Researcher: The target is the small CPxCG-related zinc finger protein from Archaea: MTDDTDPQVPIICEECGTETSVPLSDVGDQLETHNENRHDGEECAEIEPALKSQIQDLVAKDIGLLE

The starting antibody Fv, numbered sequentially along each chain, is: VH: QVHLQQSGAELMKPGASVKISCKATGYSISGKRIEWVKQRPGHGLEWLGEINSGDGRTHYNEKFKGKATFTTDTSSNTAYMQLSSLTSEDSAVYYCSRGNYFLGFPYWGQGTSVTVSS VL: DIVMTQATPSIPVTPGESVSISCRSNKSVLASNGYNLLYWFLQRPGQSPRLLIFRASNRLSGVPDRFSGSGSGTAFTLRISRVEAADVGIYFCLQKHKRTFTFGAGTKLELK

A model of the two together, with the target as the first chain:
Amino acid sequence: MTDDTDPQVPIICEECGTETSVPLSDVGDQLETHNENRHDGEECAEIEPALKSQIQDLVAKDIGLLE
Amino acid sequence: QVHLQQSGAELMKPGASVKISCKATGYSISGKRIEWVKQRPGHGLEWLGEINSGDGRTHYNEKFKGKATFTTDTSSNTAYMQLSSLTSEDSAVYYCSRGNYFLGFPYWGQGTSVTVSS
Amino acid sequence: DIVMTQATPSIPVTPGESVSISCRSNKSVLASNGYNLLYWFLQRPGQSPRLLIFRASNRLSGVPDRFSGSGSGTAFTLRISRVEAADVGIYFCLQKHKRTFTFGAGTKLELK
Repeated sequence: MTDDTDPQVPIICEECGTETSVPLSDVGDQLETHNENRHDGEECAEIEPALKSQIQDLVAKDIGLLE
Repeated sequence: QVHLQQSGAELMKPGASVKISCKATGYSISGKRIEWVKQRPGHGLEWLGEINSGDGRTHYNEKFKGKATFTTDTSSNTAYMQLSSLTSEDSAVYYCSRGNYFLGFPYWGQGTSVTVSS
Repeated sequence: DIVMTQATPSIPVTPGESVSISCRSNKSVLASNGYNLLYWFLQRPGQSPRLLIFRASNRLSGVPDRFSGSGSGTAFTLRISRVEAADVGIYFCLQKHKRTFTFGAGTKLELK
């Protein structure tokens, strides 16, 4: 049922308190958009720390998921 | 599969302008960043800047501000870079790339050679 | 202004050797969110650059495990174990700092 090409990824920003989930295919763009819009380009937002390594591995193994 | 196809080589005269295209297939450029890179023989790679096709926001390397202008056309899934007031310093291969926060520049076009001659 | 230094412009190698390529920044690569936004590319003759390593130490799928990245802050290393003929080319590091990207000048790896 669920499309594996678009799993949801939790992101946080401790600077502004944002906690939300975004599609994996968008996570890089959404992090950058958050930093642009909320923090003048400062690199503040991140993937939920408990999942950083796991998501990094997914991106490294299946670059096509970012489409 | 993501692919970036650039327009062909250009032979240009000093003072002219040239517009290079970068057509994406395998993904929609809408809401994505396109990066532009310059490579002269013996000078390595220089980042020219980027455009976000979602909001039209651009960021230029200050060295190239006023030289390069970025646009996109989402209906044709194509990014463009215009170089103005060409000089011999503009002779180079120019690349487009799909930018990604984690991966940097994971996909590159094949490059477009621009030669500026007297 | 950010300066990325690859101090060695060329390294001659014999197949089977291991080599290290260094990249230094005058400004810390470590972002406030804890990411080292540092990338390694290989450009083979006549080809576009190809991503090898992202976020300093993460190998892209399809890149052989004899490539490894390490470092943090201002100093980074790409190590290539058991160099092969296919590894010849120019290696570039790239840093993202806020909205800007800066390449190192490149290190050419060539067979003796």

Modeller: All structures and binding effects here are computed, and none has been tested by experiment.

Researcher: What does heavy-chain p.Leu103Phe do?

Modeller: The modelled interaction gets stronger, and this design becomes the template. Leu103, in CDR-H3, lies against target Val59, Ile63 and Leu66. Phenylalanine keeps Val59 and Ile63, trades Leu66 for Leu65, and reaches Gln56 and Ala60. The broad ring probably covers this largely hydrophobic helix face more fully.

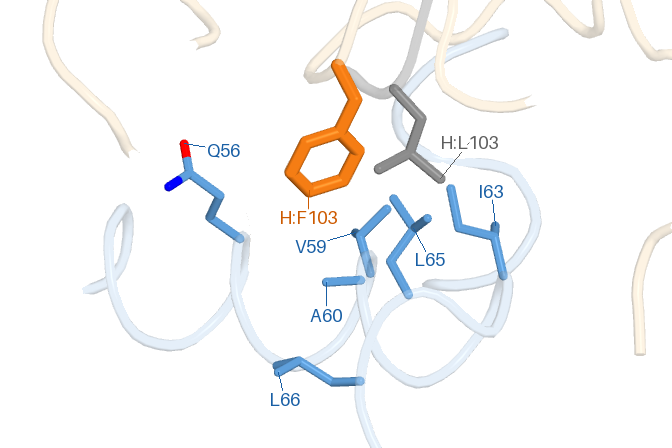
Heavy-chain p.Leu103Phe near target Val59, Ala60, Ile63 and Leu65, with the old side chain gray, the new one orange and target residues blue. These views use one predicted model apiece and draw its polar contacts as dashes; the discussion ignores those that don't recur across predictions.

Researcher: And light-chain p.Leu60Tyr, in CDR-L2?

Modeller: That is a large predicted loss, so leucine stays. Leu60 only grazes target Leu65. With tyrosine, the complex cannot be placed reliably, which leaves no trustworthy contacts to explain the result.

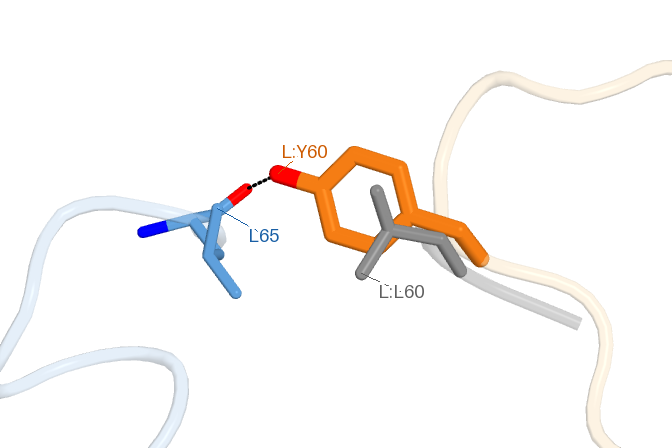
Light-chain p.Leu60Tyr beside target Leu65.

Researcher: How does heavy-chain p.Asn100Trp fare?

Modeller: Predicted affinity is essentially unchanged, and the template keeps asparagine. This CDR-H3 residue touches target Ile63, and tryptophan extends to Val27, Gly28 and Val59 as well. However, heavy-chain Phe102 loses target Val27, and heavy-chain Tyr101 loses its hydrogen bond to target Glu43. The added bulk may simply trade one set of contacts for another.

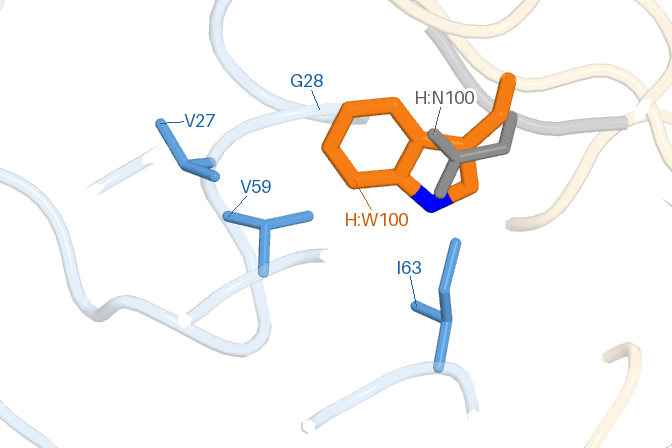
Heavy-chain p.Asn100Trp with target Val27, Gly28, Val59 and Ile63.

Researcher: What about tryptophan in CDR-L1, with light-chain p.Asn33Trp?

Modeller: It is predicted to destabilize the complex and is dropped. Asn33 nestles against target Glu43 and Cys44, hydrogen-bonding to the backbone of Glu43 and Ala45. Tryptophan keeps the Ala45 bond and reaches Glu46 and Lys52, but gives up Glu43 and Cys44. A bulky ring seems to follow this target loop less closely.

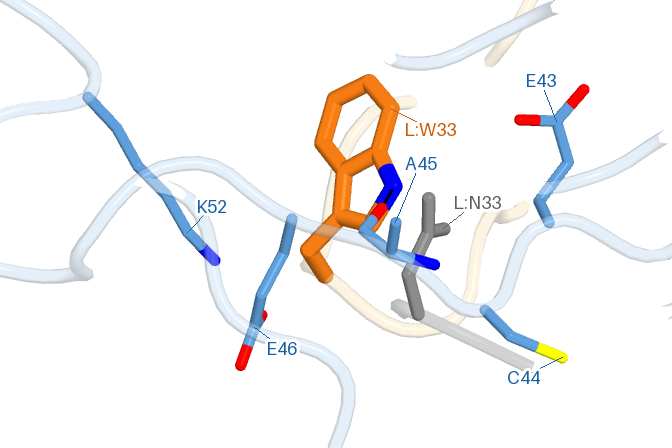
Light-chain p.Asn33Trp with target Glu43, Cys44, Ala45, Glu46 and Lys52.

Researcher: What happens with heavy-chain p.Phe103Gly?

Modeller: Predicted binding is weaker, so Phe103 remains. Its ring spans target Gln56, Val59, Ala60, Ile63 and Leu65, whereas glycine, with no side chain, just brushes Leu65. That probably leaves the hydrophobic patch uncovered and may also loosen the binder's loop.

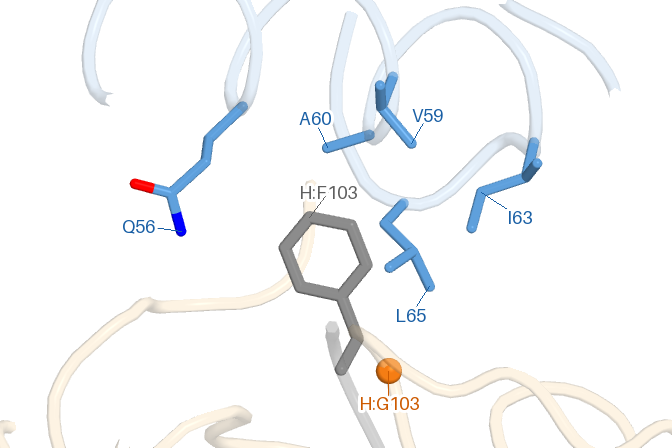
Heavy-chain p.Phe103Gly opposite target Gln56, Val59, Ala60, Ile63 and Leu65.

Researcher: And next door, heavy-chain p.Phe102Met?

Modeller: Predicted affinity falls, and the template is unchanged. Phe102 rests on target Val27, Gly28, Leu31, Ile47 and Val59, bridging separate stretches of the chain. Methionine holds Ile47 and Val59 and adds Gln56, but lets go of the helix bearing Val27, Gly28 and Leu31. Hydrophobicity alone appears insufficient without the width of a ring.

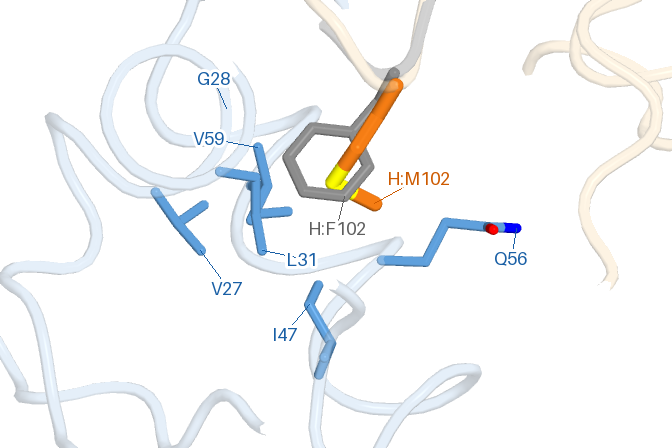
Heavy-chain p.Phe102Met among target Val27, Gly28, Leu31, Ile47, Gln56 and Val59.

Researcher: What follows from light-chain p.Ser32Arg?

Modeller: A predicted gain, which is carried into the template. Ser32, in CDR-L1, hydrogen-bonds to target Glu42. Arginine gives that up but keeps the backbone bond to Glu43 and the contact with Cys44, and it forms a salt bridge with Glu15. A long, positive side chain plausibly suits these acidic loops, though light-chain Lys98 and Arg99 also gain packing and may contribute.

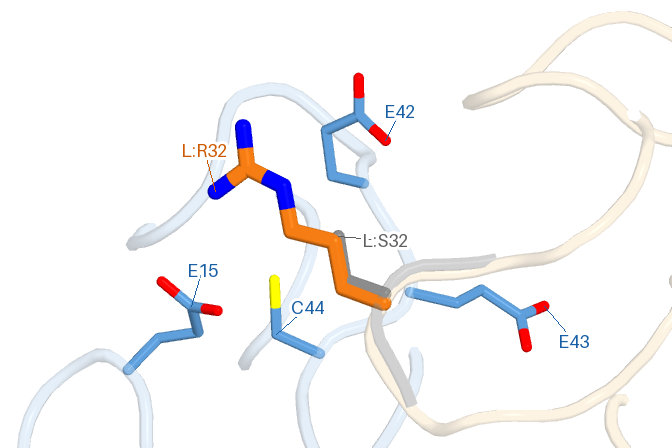
Light-chain p.Ser32Arg with target Glu15, Glu42, Glu43 and Cys44.

Researcher: How does heavy-chain p.Phe103Tyr compare?

Modeller: The modelled interaction gets weaker, so phenylalanine is retained. Tyrosine still covers target Val59, Ala60, Ile63 and Leu65, and packing on Gln56 gives way to a hydrogen bond with its backbone. That bond may not repay the cost of taking a hydroxyl out of water. Heavy-chain Lys32 also loses its salt bridge to target Asp29, so the cause need not be local.

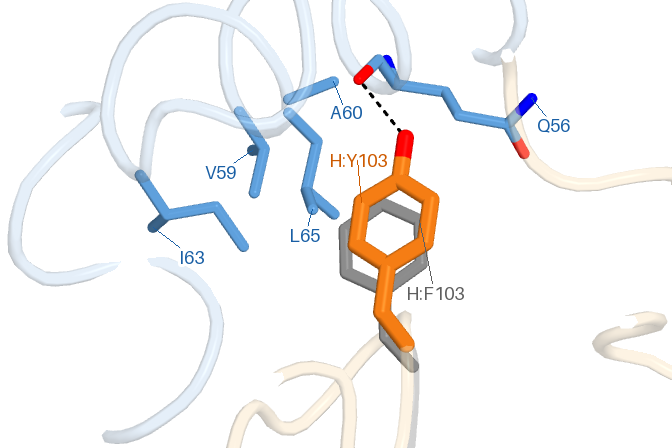
Heavy-chain p.Phe103Tyr against target Gln56, Val59, Ala60, Ile63 and Leu65.

Researcher: What if one step combines light-chain p.Phe54Tyr and p.Arg99Tyr?

Modeller: Predicted binding stays about level, and neither replacement is kept. Framework Phe54 touches target Gln56, while Tyr54 finds no stable partner. In CDR-L3, Arg99 forms salt bridges with target Glu32 and Glu36; Tyr99 instead lies along Glu36, Asp40 and Gly41 and hydrogen-bonds to Asp40. Gains and losses may cancel, but the individual effects cannot be separated.

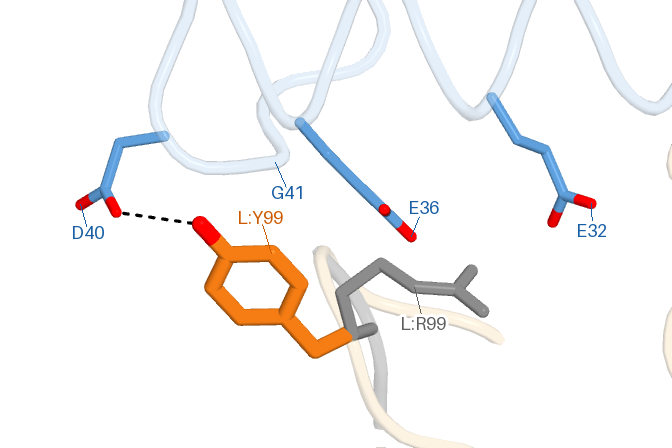
Light-chain p.Arg99Tyr with target Glu32, Glu36, Asp40 and Gly41.

Researcher: And heavy-chain p.Asn100Asp together with p.Tyr107Phe?

Modeller: The pair is predicted to stabilize the complex, and both join the template. Asp100 touches target Ile63 just as asparagine does. At the end of CDR-H3, Tyr107 hydrogen-bonds to the backbone of target Ile63 and Gly64 and leans on Leu65, whereas Phe107 packs against each of them. A purely nonpolar ring may suit that surface, but neither replacement can take the credit alone.

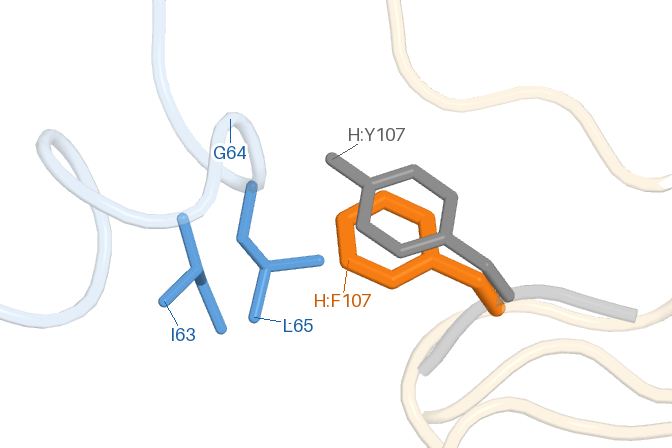
Heavy-chain p.Tyr107Phe beside target Ile63, Gly64 and Leu65.

Researcher: What does heavy-chain p.Phe103Val give?

Modeller: A predicted loss, so the ring stays. Phe103 now covers target Val59, Ala60, Ile63 and Leu65, but valine reaches only Ile63. Neighbouring heavy-chain Tyr101 and Phe102 also lose contact with target Gly28. Valine is probably too short to span the patch and support the surrounding loop.

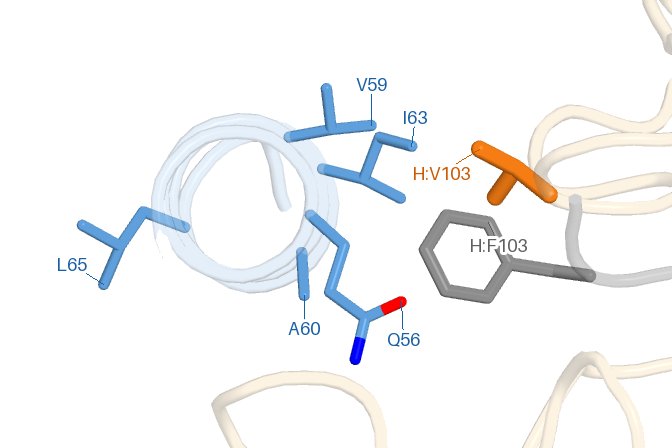
Heavy-chain p.Phe103Val facing target Gln56, Val59, Ala60, Ile63 and Leu65.

Researcher: How about heavy-chain p.Gly31Leu, in CDR-H1?

Modeller: Predicted affinity falls, and glycine is kept. Either residue makes only glancing contact with target Asp29, so the local picture explains little. Farther away, light-chain Asn33, Tyr35 and Arg55 lose contacts with target Glu46, although how the replacement would cause that is unclear.

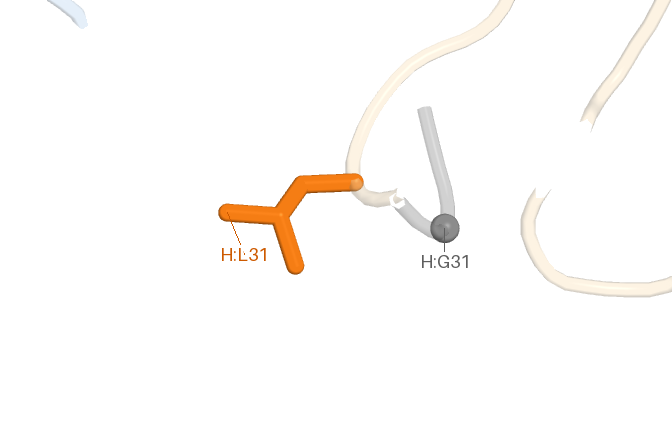
Heavy-chain p.Gly31Leu, with no target residue near enough to be drawn.

Researcher: What comes of heavy-chain p.Phe103Lys with light-chain p.Arg99Gly?

Modeller: Predicted binding is much weaker, and both are discarded. Lys103 abandons the hydrophobic patch apart from a light touch on target Val59. Gly99 lacks arginine's salt bridges, here to target Glu36 and Asp40, and only skims Gly41. The binder shifts, with heavy-chain Glu50 close to the like-charged target Glu32 and Glu36. Disrupting a hydrophobic anchor and a charged one together probably accounts for this, though their shares are unknown.

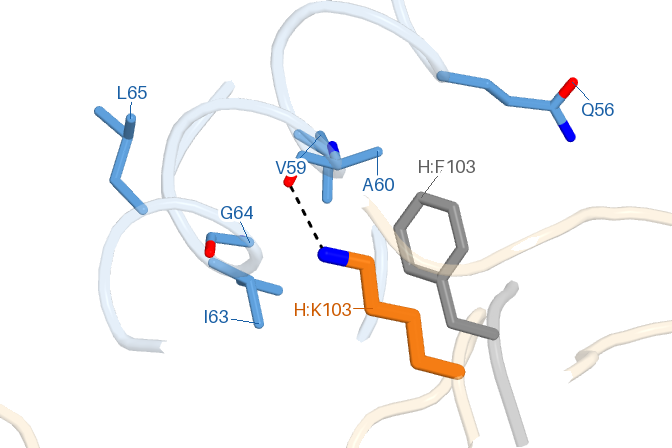
Heavy-chain p.Phe103Lys near target Gln56, Val59, Ala60, Ile63, Gly64 and Leu65.

Researcher: What about the reversal, light-chain p.Arg32Ser?

Modeller: There is no appreciable predicted change, and the template keeps arginine. Serine loses the salt bridge to target Glu15 but recovers hydrogen bonds to Glu42, while the Glu43 backbone bond and Cys44 contact persist. The two arrangements seem comparable here, so arginine's earlier advantage may depend on the rest of the binder.

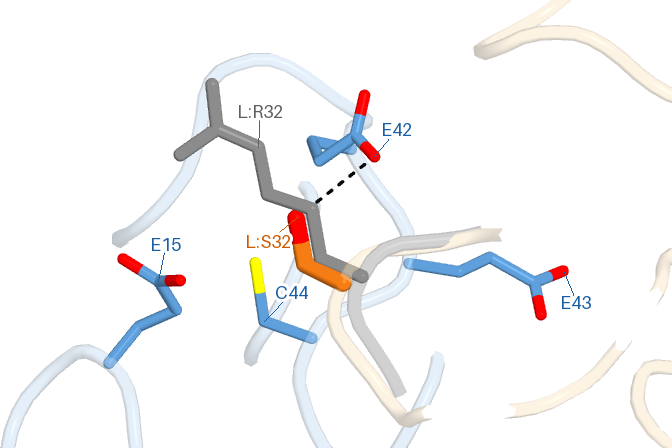
Light-chain p.Arg32Ser with target Glu15, Glu42, Glu43 and Cys44.

Researcher: And light-chain p.Tyr35Glu?

Modeller: The modelled interaction gets stronger, making this the new template. Tyr35, in CDR-L1, lies against target Glu46 and Lys52 and hydrogen-bonds to the lysine. Glutamate leaves Glu46 and forms a salt bridge with Lys52. Although the target is acidic overall, pairing with this local positive charge appears to outweigh the lost packing.

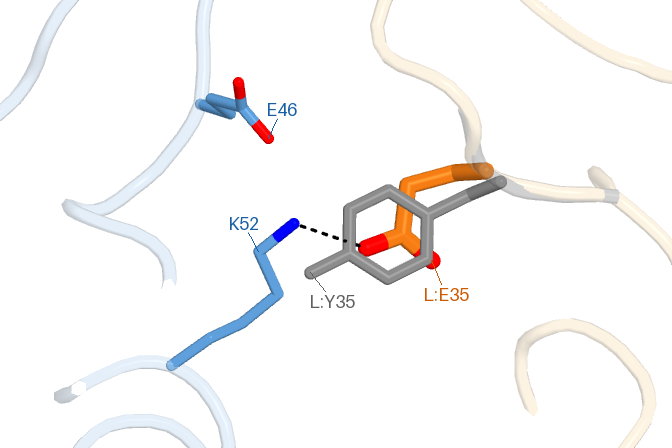
Light-chain p.Tyr35Glu next to target Glu46 and Lys52.

Researcher: What does light-chain p.Asn33Thr do?

Modeller: Predicted affinity holds roughly steady, so asparagine stays. Threonine loses the hydrogen bonds to target Glu43 and Ala45 but still packs against Cys44 and Glu46, while heavy-chain Tyr101 gains a bond to the Ala45 backbone. Given the result with tryptophan, compact size may matter more here than any particular hydrogen bond.

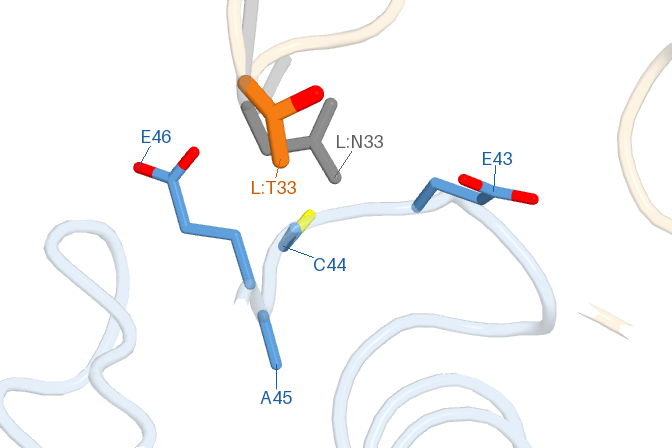
Light-chain p.Asn33Thr with target Glu43, Cys44, Ala45 and Glu46.

Researcher: Which design is best overall?

Modeller: The one with heavy-chain p.Asn100Asp, p.Leu103Phe and p.Tyr107Phe, and light-chain p.Ser32Arg and p.Tyr35Glu. Its predicted binding is much stronger than the starting design's, and its interface is modelled with confidence.

Its sequence is: VH: QVHLQQSGAELMKPGASVKISCKATGYSISGKRIEWVKQRPGHGLEWLGEINSGDGRTHYNEKFKGKATFTTDTSSNTAYMQLSSLTSEDSAVYYCSRGDYFFGFPFWGQGTSVTVSS VL: DIVMTQATPSIPVTPGESVSISCRSNKSVLARNGENLLYWFLQRPGQSPRLLIFRASNRLSGVPDRFSGSGSGTAFTLRISRVEAADVGIYFCLQKHKRTFTFGAGTKLELK

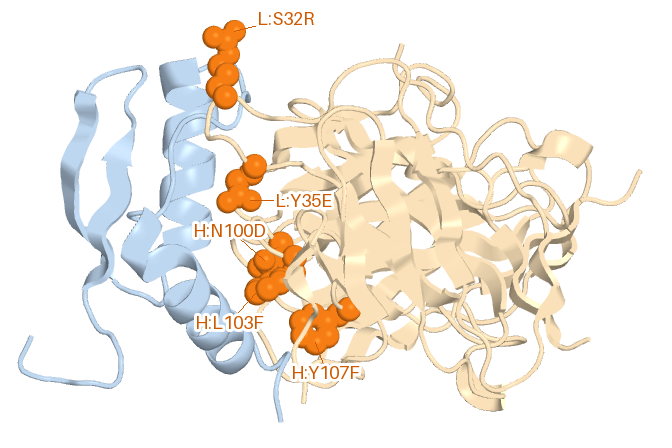
The whole final complex, with the target pale blue, the binder pale orange and side chains that differ from the start as orange spheres.

Researcher: So what does this target want from a binder?

Modeller: The predictions favor broad, nonpolar rings on its hydrophobic face. Heavy-chain Phe102 bridges target Val27, Leu31, Ile47 and Val59, while heavy-chain Phe103 covers Val59, Ala60, Ile63 and Leu65. Heavy-chain Phe107 extends that cover, though its benefit is seen only alongside Asp100. Heavy-chain Tyr101 adds packing and hydrogen bonds to target Asn35 and Glu43.

Around this core, they favor locally matched charges. Heavy-chain Lys32 and Arg33 meet target Asp29 and Glu32, and light-chain Arg55, Lys96, Lys98 and Arg99 serve the acidic stretch at Glu36, Asp40 and Glu43. Light-chain Glu35 pairs with target Lys52. Along the target's Glu43 loop, light-chain position 33 suits a compact polar residue, and position 32 accepts arginine or serine.

The predictions argue against smaller side chains or an added hydroxyl at heavy-chain 103, and against lysine there combined with glycine at light-chain 99. They also disfavor methionine at heavy-chain 102, leucine at heavy-chain 31, tryptophan at light-chain 33 and tyrosine at light-chain 60.